The binder, a nanobody, covers a patch of strands and adjoining loops on an AraC-type arabinose-binding/dimerisation domain-containing protein from Acidobacteriota.

Target sequence: MRSAAQSPFKVTHGAWGGLRPTELGERIQLRHLRGGASQACWLTMGAGSKVSTPGVAAECIVTVIEGRLTCLVLGNELQLLPTHHALIPPHVPFLLRAAGRTSATVLLHCSSTLPEWPELQAE

Starting nanobody: QVQLQESGGGLVQAGGSLRLSCKASGIISSIFSMTWYRQAPGKERELVALIYSKGNTRTVDSVKGRFTISRDNVQNTVYLEMNNLKPEDTAVYYCNALDRRRFRQYWGQGTQVTVSS

The predicted pose of the binder on its target:
């Protein structure tokens, strides 16, 4: 039996703001954190901005950190506030909008077994 | 606005085939995806197949190899070709369009598919 406790483990830590952003059109920034078993996206969305995704090949967890978020998914229109979440099945497209007149900060999580993080497209 | 009209449902014997159509009309330039769902009595609505505006498609495992989704861009129609139908495929089939720019979803009225043994 191989003991995981004997393997060297490295902790990676830092602030999301310290990661290099990718611009998705005007007023939308994406920051990626990729691990061996998981990945996450920190998504900063200016007021009224929208992103779309064809979904991912794994379950995707959407968590609102700040602001208000509207999510269109599987025939539902969800209104998400800070600390609220949505667990989205694999291969399901969804749309996100920073609702109202404020920006939104959204954390997206999924398994890192995906070949690529979901294709987010700004509108 | 986008309007969706399904057609092609009906009664068929197990092992048979049907082709469902979903014709989209209106302002469709920002449609991101079009999806077939189905709902059997007493069950939750489930995704069957989808096609993105760029043309790539996905189907769920339970119908993979039997159902094919495709699109005719001239007619603005999405098809669901259903082969080797089984009684468990019996459901109302719904077409859904997801509009990226307008941030809206649109549903058709549904078309009944009934597969007899």

Nothing here is measured: all structures and effects on binding are computed. Residues are numbered sequentially along each chain, without an antibody numbering scheme. Every swap is made in the binder, and each mutant is built on and compared with the reference, the best design so far.

## Mutant 1

Problem: What happens to predicted binding when CDR2 takes tyrosine 52 to threonine and serine 53 to aspartate?

Solution: It likely goes up, and both swaps enter the reference. The contacts do not explain why. Tyrosine lay against the target's Pro54 and Pro93 and hydrogen-bonded to the Pro54 backbone, whereas threonine only grazes Pro93. Binder position 53 makes no lasting contact either way, and the binder's Arg58 loses its hydrogen bond to the target's His91.

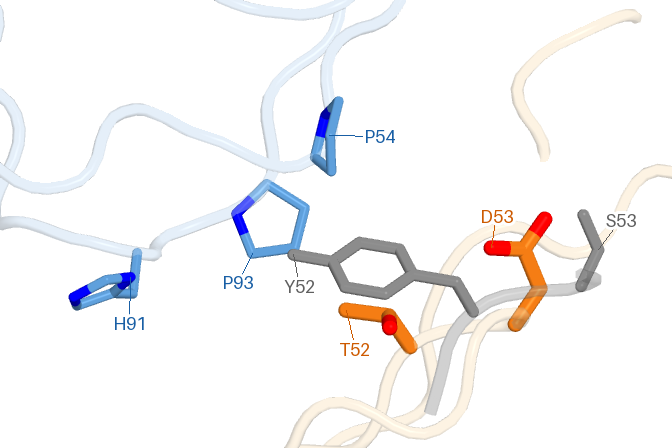
Tyrosine 52 to threonine and serine 53 to aspartate near the target's Pro54, His91 and Pro93, with old side chains gray, new ones orange and target residues blue. The close-ups each come from a single predicted structure, whose polar contacts are dashed; the discussion ignores those that don't recur across predictions.

## Mutant 2

Problem: With arginine 100 to asparagine and phenylalanine 103 to tyrosine, both in CDR3, would predicted binding be better or worse?

Solution: Far worse than the reference. Asparagine keeps the target's Leu95 but loses Ser52, Gln121 and Glu123. Tyrosine gains hydrogen bonds to the target's Thr70 and the Cys71 backbone, yet gives up Lys50 and Leu96. The new bonds may not repay the lost packing, though either swap could be responsible.

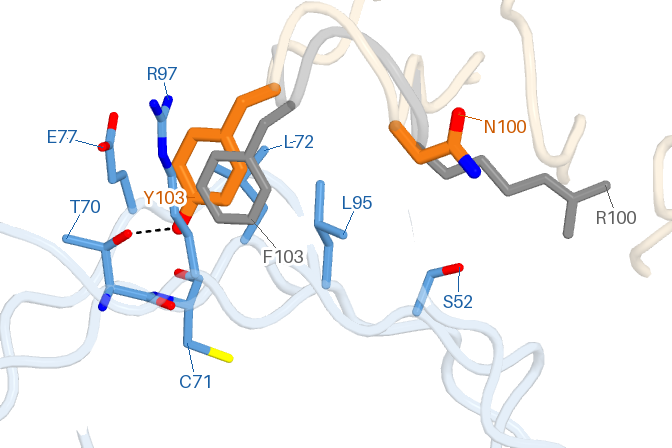
Arginine 100 to asparagine and phenylalanine 103 to tyrosine, with the target's Ser52, Thr70, Cys71 and Leu95.

## Mutant 3

Problem: Compare arginine 100 to threonine with the reference: which is predicted to bind more tightly?

Solution: Neither; they look equivalent, and arginine stays. Threonine loses the target's Ser52 and Gln121 but still touches Leu95 and Glu123, hydrogen-bonding to the latter. This CDR3 position apparently does not require a positive charge.

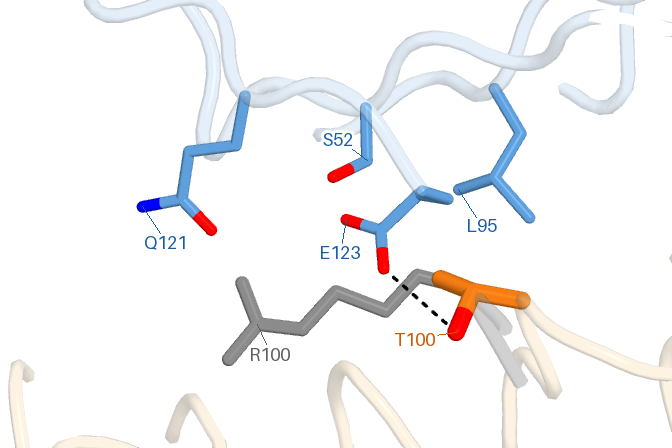
Arginine 100 to threonine, with the target's Ser52, Leu95, Gln121 and Glu123.

## Mutant 4

Problem: Does phenylalanine 32 to glycine in CDR1, with arginine 100 to isoleucine, make a stronger predicted binder?

Solution: No, a far weaker one, with no reliable bound position. Glycine has no side chain to cover the target's Thr53, Pro54, Pro93 and Leu95, and isoleucine cannot replace arginine's hydrogen bond to Gln121. Either loss may contribute.

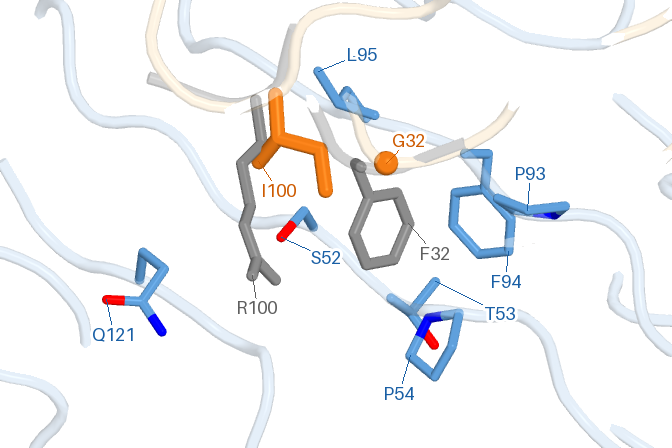
Phenylalanine 32 to glycine and arginine 100 to isoleucine, with the target's Pro54, Pro93, Leu95 and Gln121.

## Mutant 5

Problem: What does serine 33 to phenylalanine, in CDR1, do to predicted binding?

Solution: It likely goes down. Serine touched only the target's Pro93, and the ring adds Thr53 and Pro54. But the binder's Phe32 loses those same residues and shifts to Gln121, while its Phe103 leaves the target's Lys50. The new ring seems to displace its neighbour.

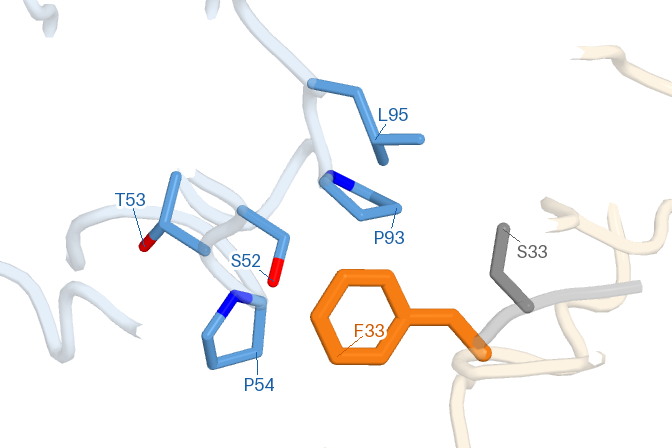
Serine 33 to phenylalanine, with the target's Thr53, Pro54 and Pro93.

## Mutant 6

Problem: Would serine 33 to aspartate be expected to bind better or worse?

Solution: Worse than the reference. Aspartate lets go of the target's Pro93, and the binder's Phe32 again loses Thr53 and Pro54. Both replacements disturb that neighbour, suggesting that this spot suits a small, uncharged residue.

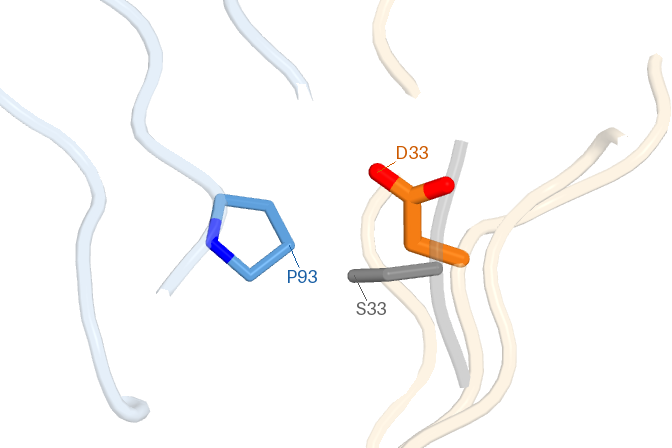
Serine 33 to aspartate, with the target's Pro93.

## Mutant 7

Problem: Which has the tighter predicted binding, leucine 98 to glutamate in CDR3 or the reference?

Solution: The reference, by far; the mutant cannot be placed with confidence. Leucine nestled against the target's Leu72 and Leu95. Burying a carboxylate among these greasy side chains would strip away its water with nothing to compensate.

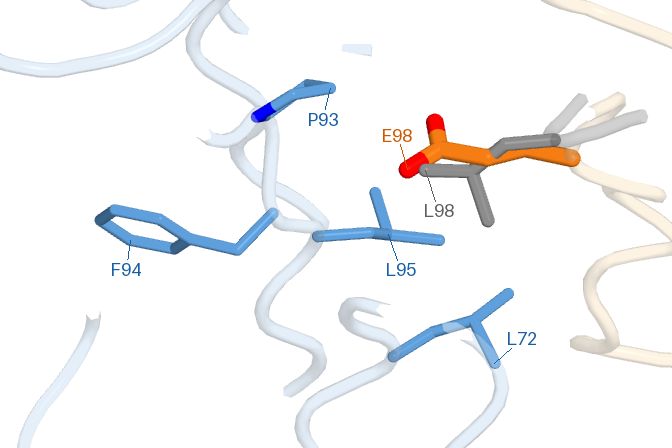
Leucine 98 to glutamate, with the target's Leu72, Pro93 and Leu95.

## Mutant 8

Problem: Is aspartate 99 to lysine, also in CDR3, a stronger predicted binder?

Solution: No, far weaker, and its placement is uncertain. Aspartate only brushed the target's Leu95, so direct contacts offer no explanation. It may instead support the shape of its own arginine-rich loop.

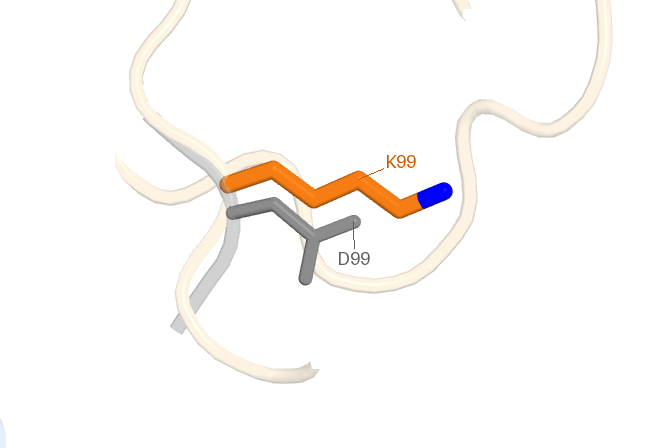
Aspartate 99 to lysine, with no target residue close enough to draw.

## Mutant 9

Problem: What happens to predicted binding with phenylalanine 32 to histidine in CDR1 and glutamine 105 to threonine in CDR3?

Solution: It likely falls. The more polar histidine keeps the target's Thr53 and Pro54 but loses nonpolar Pro93 and Leu95. The shorter threonine no longer reaches the target's Gly75, and the binder's Arg100 drops its hydrogen bond to Gln121. The swaps' effects cannot be separated.

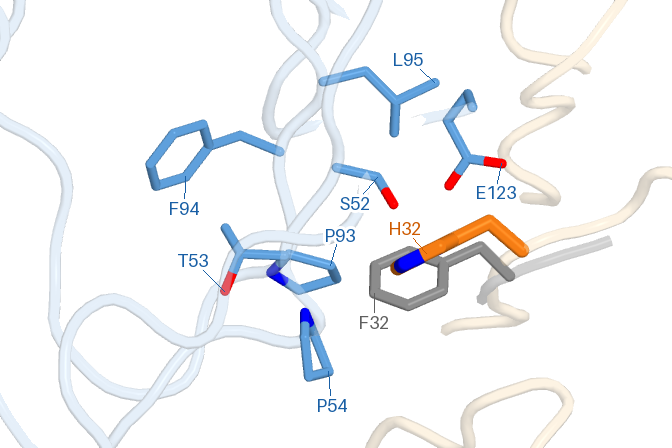
Phenylalanine 32 to histidine, with the target's Thr53, Pro54, Pro93 and Leu95.

## Mutant 10

Problem: Would phenylalanine 103 to leucine, in CDR3, be predicted to bind better or worse?

Solution: Far worse, with no trustworthy complex. The ring spanned the target's Lys50, Thr70, Leu72, Leu95, Leu96 and Arg97. Leucine is also hydrophobic, but probably lacks the broad, flat face needed to cover these strands.

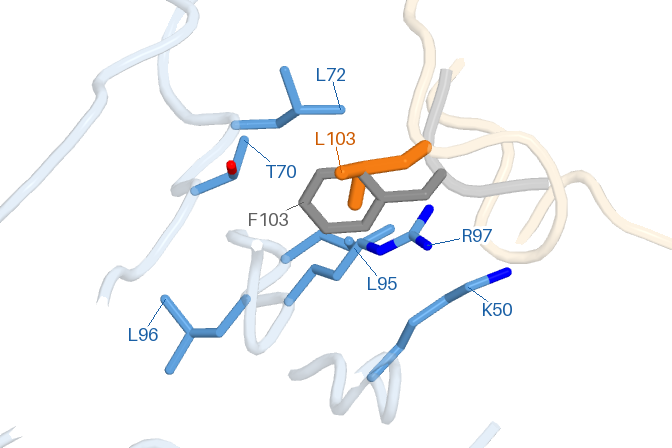
Phenylalanine 103 to leucine, with the target's Lys50, Thr70, Leu72, Leu95 and Arg97.

## Mutant 11

Problem: Set asparagine 56 to arginine in CDR2, plus glutamine 105 to phenylalanine in CDR3, against the reference: which is expected to bind more tightly?

Solution: The mutant, which becomes the reference. Where asparagine made no lasting contact, arginine forms a salt bridge with the target's Glu119 and a hydrogen bond to the Gly55 backbone. Phenylalanine extends glutamine's contact with Gly75 to Leu72, Val73 and Asn76. Either gain may outweigh the losses in the binder's framework, where Tyr37 leaves the target's Leu74 and Trp107 leaves Gly75.

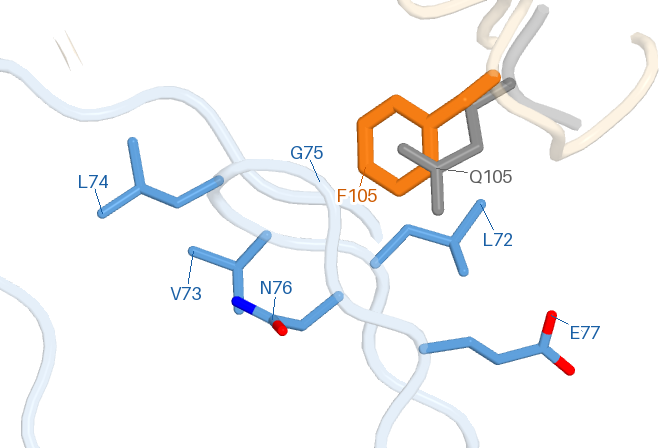
Glutamine 105 to phenylalanine, with the target's Leu72, Val73, Gly75 and Asn76.

## Mutant 12

Problem: Does serine 29 to phenylalanine, in CDR1, strengthen predicted binding?

Solution: No, it weakens it greatly. Neither side chain holds a contact with the target, yet the binder's Phe32 loses the target's Ser52, Thr53 and Pro54, while its Tyr37 regains Leu74. The added bulk may reshape CDR1 or tilt the binder.

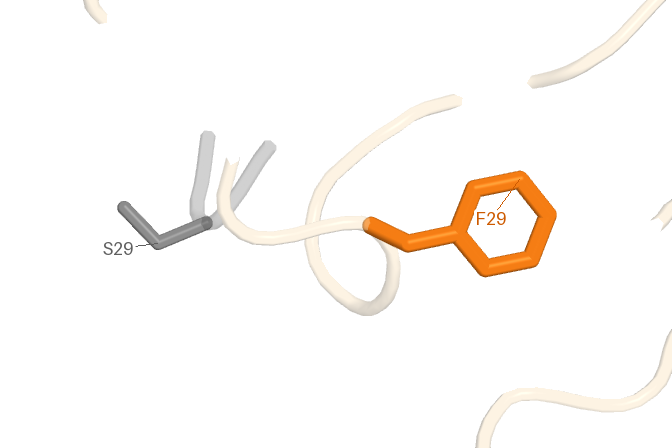
Serine 29 to phenylalanine, with the old binder laid onto the new pose and no target residue close enough to draw.

## Mutant 13

Problem: How does predicted binding respond to phenylalanine 32 to leucine, in CDR1?

Solution: It likely goes up, and leucine joins the reference. It keeps the target's Thr53, Pro54 and Pro93 while giving up Ser52 and Leu95. The binder's Thr52 now reaches Pro54 and its Leu98 reaches Pro93, although its Arg100 leaves Leu95. A smaller side chain that is still hydrophobic may let its neighbours settle closer.

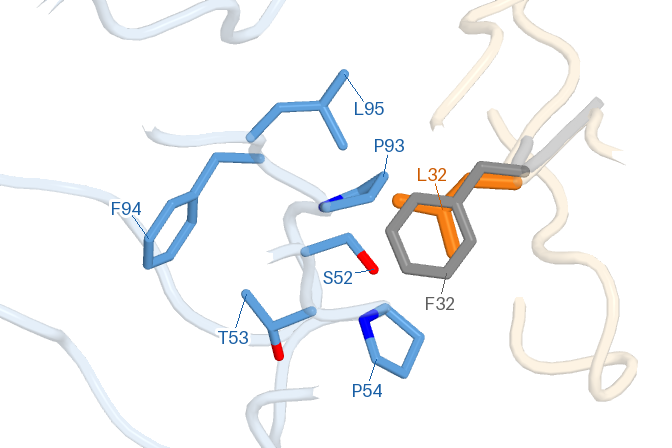
Phenylalanine 32 to leucine, with the target's Thr53, Pro54, Pro93 and Leu95.

## Mutant 14

Problem: Would leucine 32 to phenylalanine, with aspartate 99 to serine, be predicted to bind better or worse?

Solution: Far worse than the reference. The ring recovers the target's Ser52 and Leu95, and serine skims Leu95 as aspartate did. However, the binder's Thr52 leaves the target's Pro54, and its Arg101 loses a backbone hydrogen bond to the target's Lys50. Undoing the previous swap probably explains part of the drop, and losing aspartate may again unsettle CDR3.

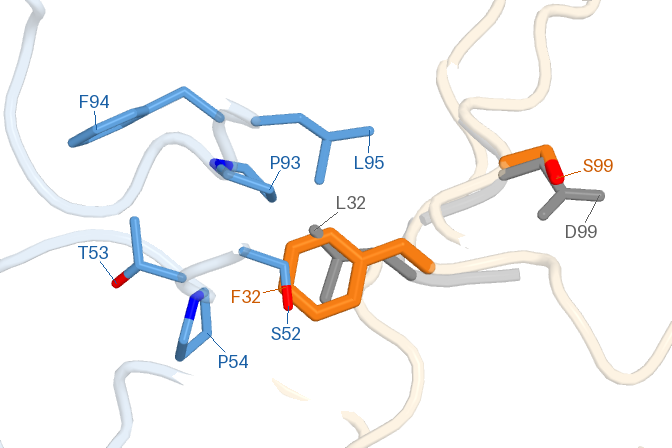
Leucine 32 to phenylalanine and aspartate 99 to serine, with the target's Ser52, Pro54, Pro93 and Leu95.

## Mutant 15

Problem: Compare the reference with arginine 58 to tyrosine in CDR2 plus arginine 100 to tyrosine in CDR3: which has the tighter predicted binding?

Solution: The reference does. Tyr58 still touches the target's His91 but lacks arginine's hydrogen bond to the Pro90 backbone. Tyr100 adds the target's Ser52 and Leu95 but forfeits a salt bridge to Glu123, and the binder's Arg56 loses its bridge to Glu119. The extra packing apparently cannot cover these combined losses.

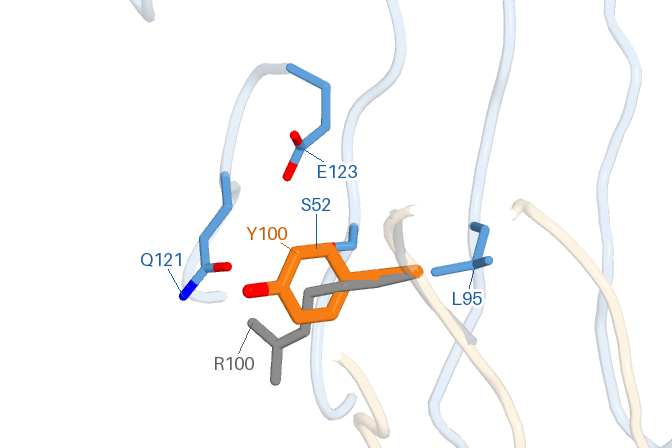
Arginine 100 to tyrosine, with the target's Ser52, Leu95 and Glu123.

## Mutant 16

Problem: Is leucine 50 to proline, in CDR2, a stronger predicted binder?

Solution: No, far weaker. Leucine rested on the target's Pro93, while proline only grazes it and His91. The binder's Arg56 also loses its hydrogen bond to the target's Gly55. Proline restricts the backbone and has no amide hydrogen, so it may distort CDR2.

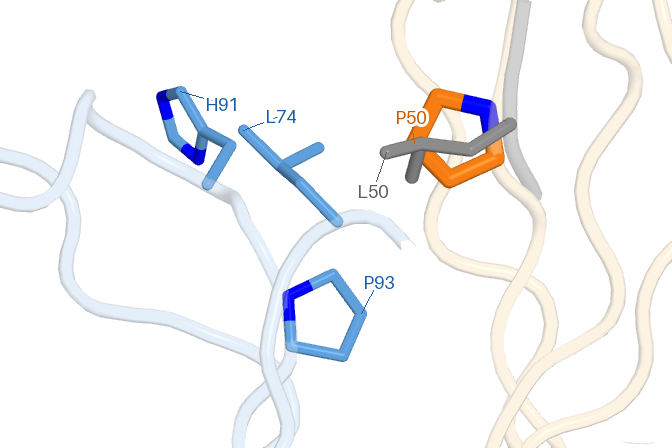
Leucine 50 to proline, with the target's Leu74, His91 and Pro93.

## Mutant 17

Problem: What happens to predicted binding with arginine 58 to serine and arginine 100 to histidine?

Solution: It likely goes down. Serine hardly reaches the target's His91 and loses the bond to Pro90. Histidine touches the target's Leu95 and trades the Glu123 salt bridge for a hydrogen bond. The binder's Leu32 leaves the target's Thr53, and its Arg56 again loses the Glu119 bridge. Since threonine was tolerated at 100, suspicion falls on position 58, but neither swap is isolated.

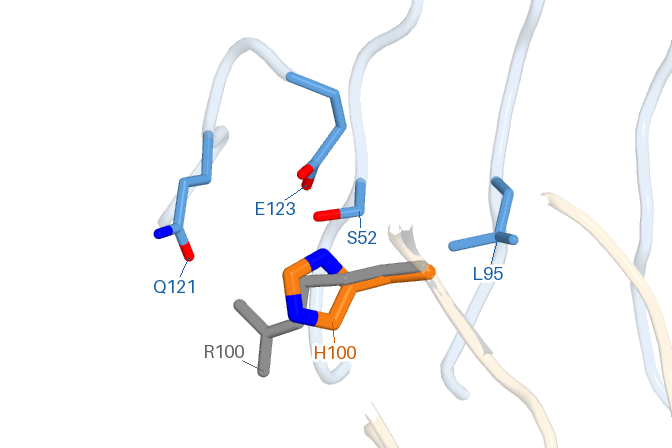
Arginine 100 to histidine, with the target's Leu95, Gln121 and Glu123.

## Mutant 18

Problem: Would arginine 56 to aspartate, with arginine 100 to tyrosine, be expected to bind better or worse?

Solution: Worse than the reference. Aspartate loses both the target's Gly55 and Glu119, whose like charge may repel it. Tyrosine again exchanges the Glu123 salt bridge for contact with the target's Ser52 and Leu95. Either change could account for the decline.

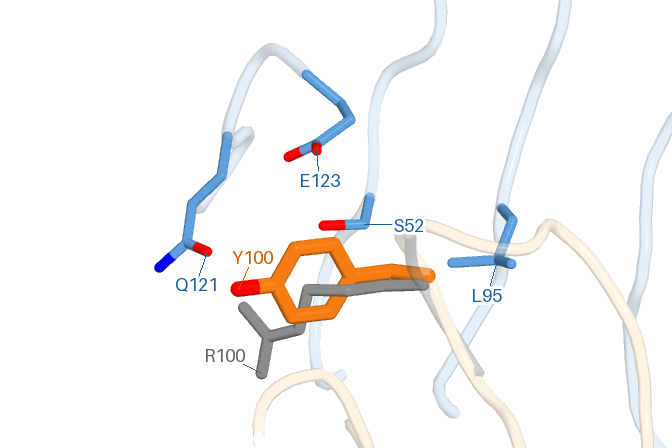
Arginine 100 to tyrosine, with the target's Ser52, Leu95, Gln121 and Glu123.

## What the target wants

The best design is mutant 13, which carries Leu32, Thr52, Asp53, Arg56 and Phe105. It has a confidently modelled interface and is predicted to bind far better than the start.

Final sequence: QVQLQESGGGLVQAGGSLRLSCKASGIISSILSMTWYRQAPGKERELVALITDKGRTRTVDSVKGRFTISRDNVQNTVYLEMNNLKPEDTAVYYCNALDRRRFRFYWGQGTQVTVSS

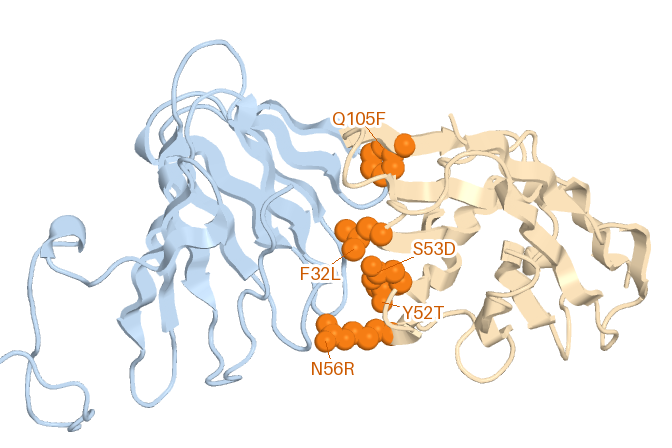
The final complex, with the target pale blue, the binder pale orange and side chains that differ from the start as orange spheres.

The predictions favor a hydrophobic centre. The binder's Phe103 lays a ring across the target's strands, its Leu98 meets Leu72, Pro93 and Leu95, and its Leu32 and Leu50 share Pro93. Small Ser33 sits alongside. The binder's Phe105, covering the target's Leu72, Val73, Gly75 and Asn76, is favored together with Arg56, as Thr52 is with Asp53.

Around this centre, the predictions favor long, positive side chains. The binder's Lys54 and Arg56 pair with the target's Glu119, and its Arg58 bonds to the Pro90 backbone. Its Arg100 pairs with Glu123, though threonine did about as well when tried.

They argue against a negative charge at binder positions 33 and 98, bulk at 29 and 33, proline at 50 and leucine at 103. They also favor keeping Asp99, even though it scarcely meets the target.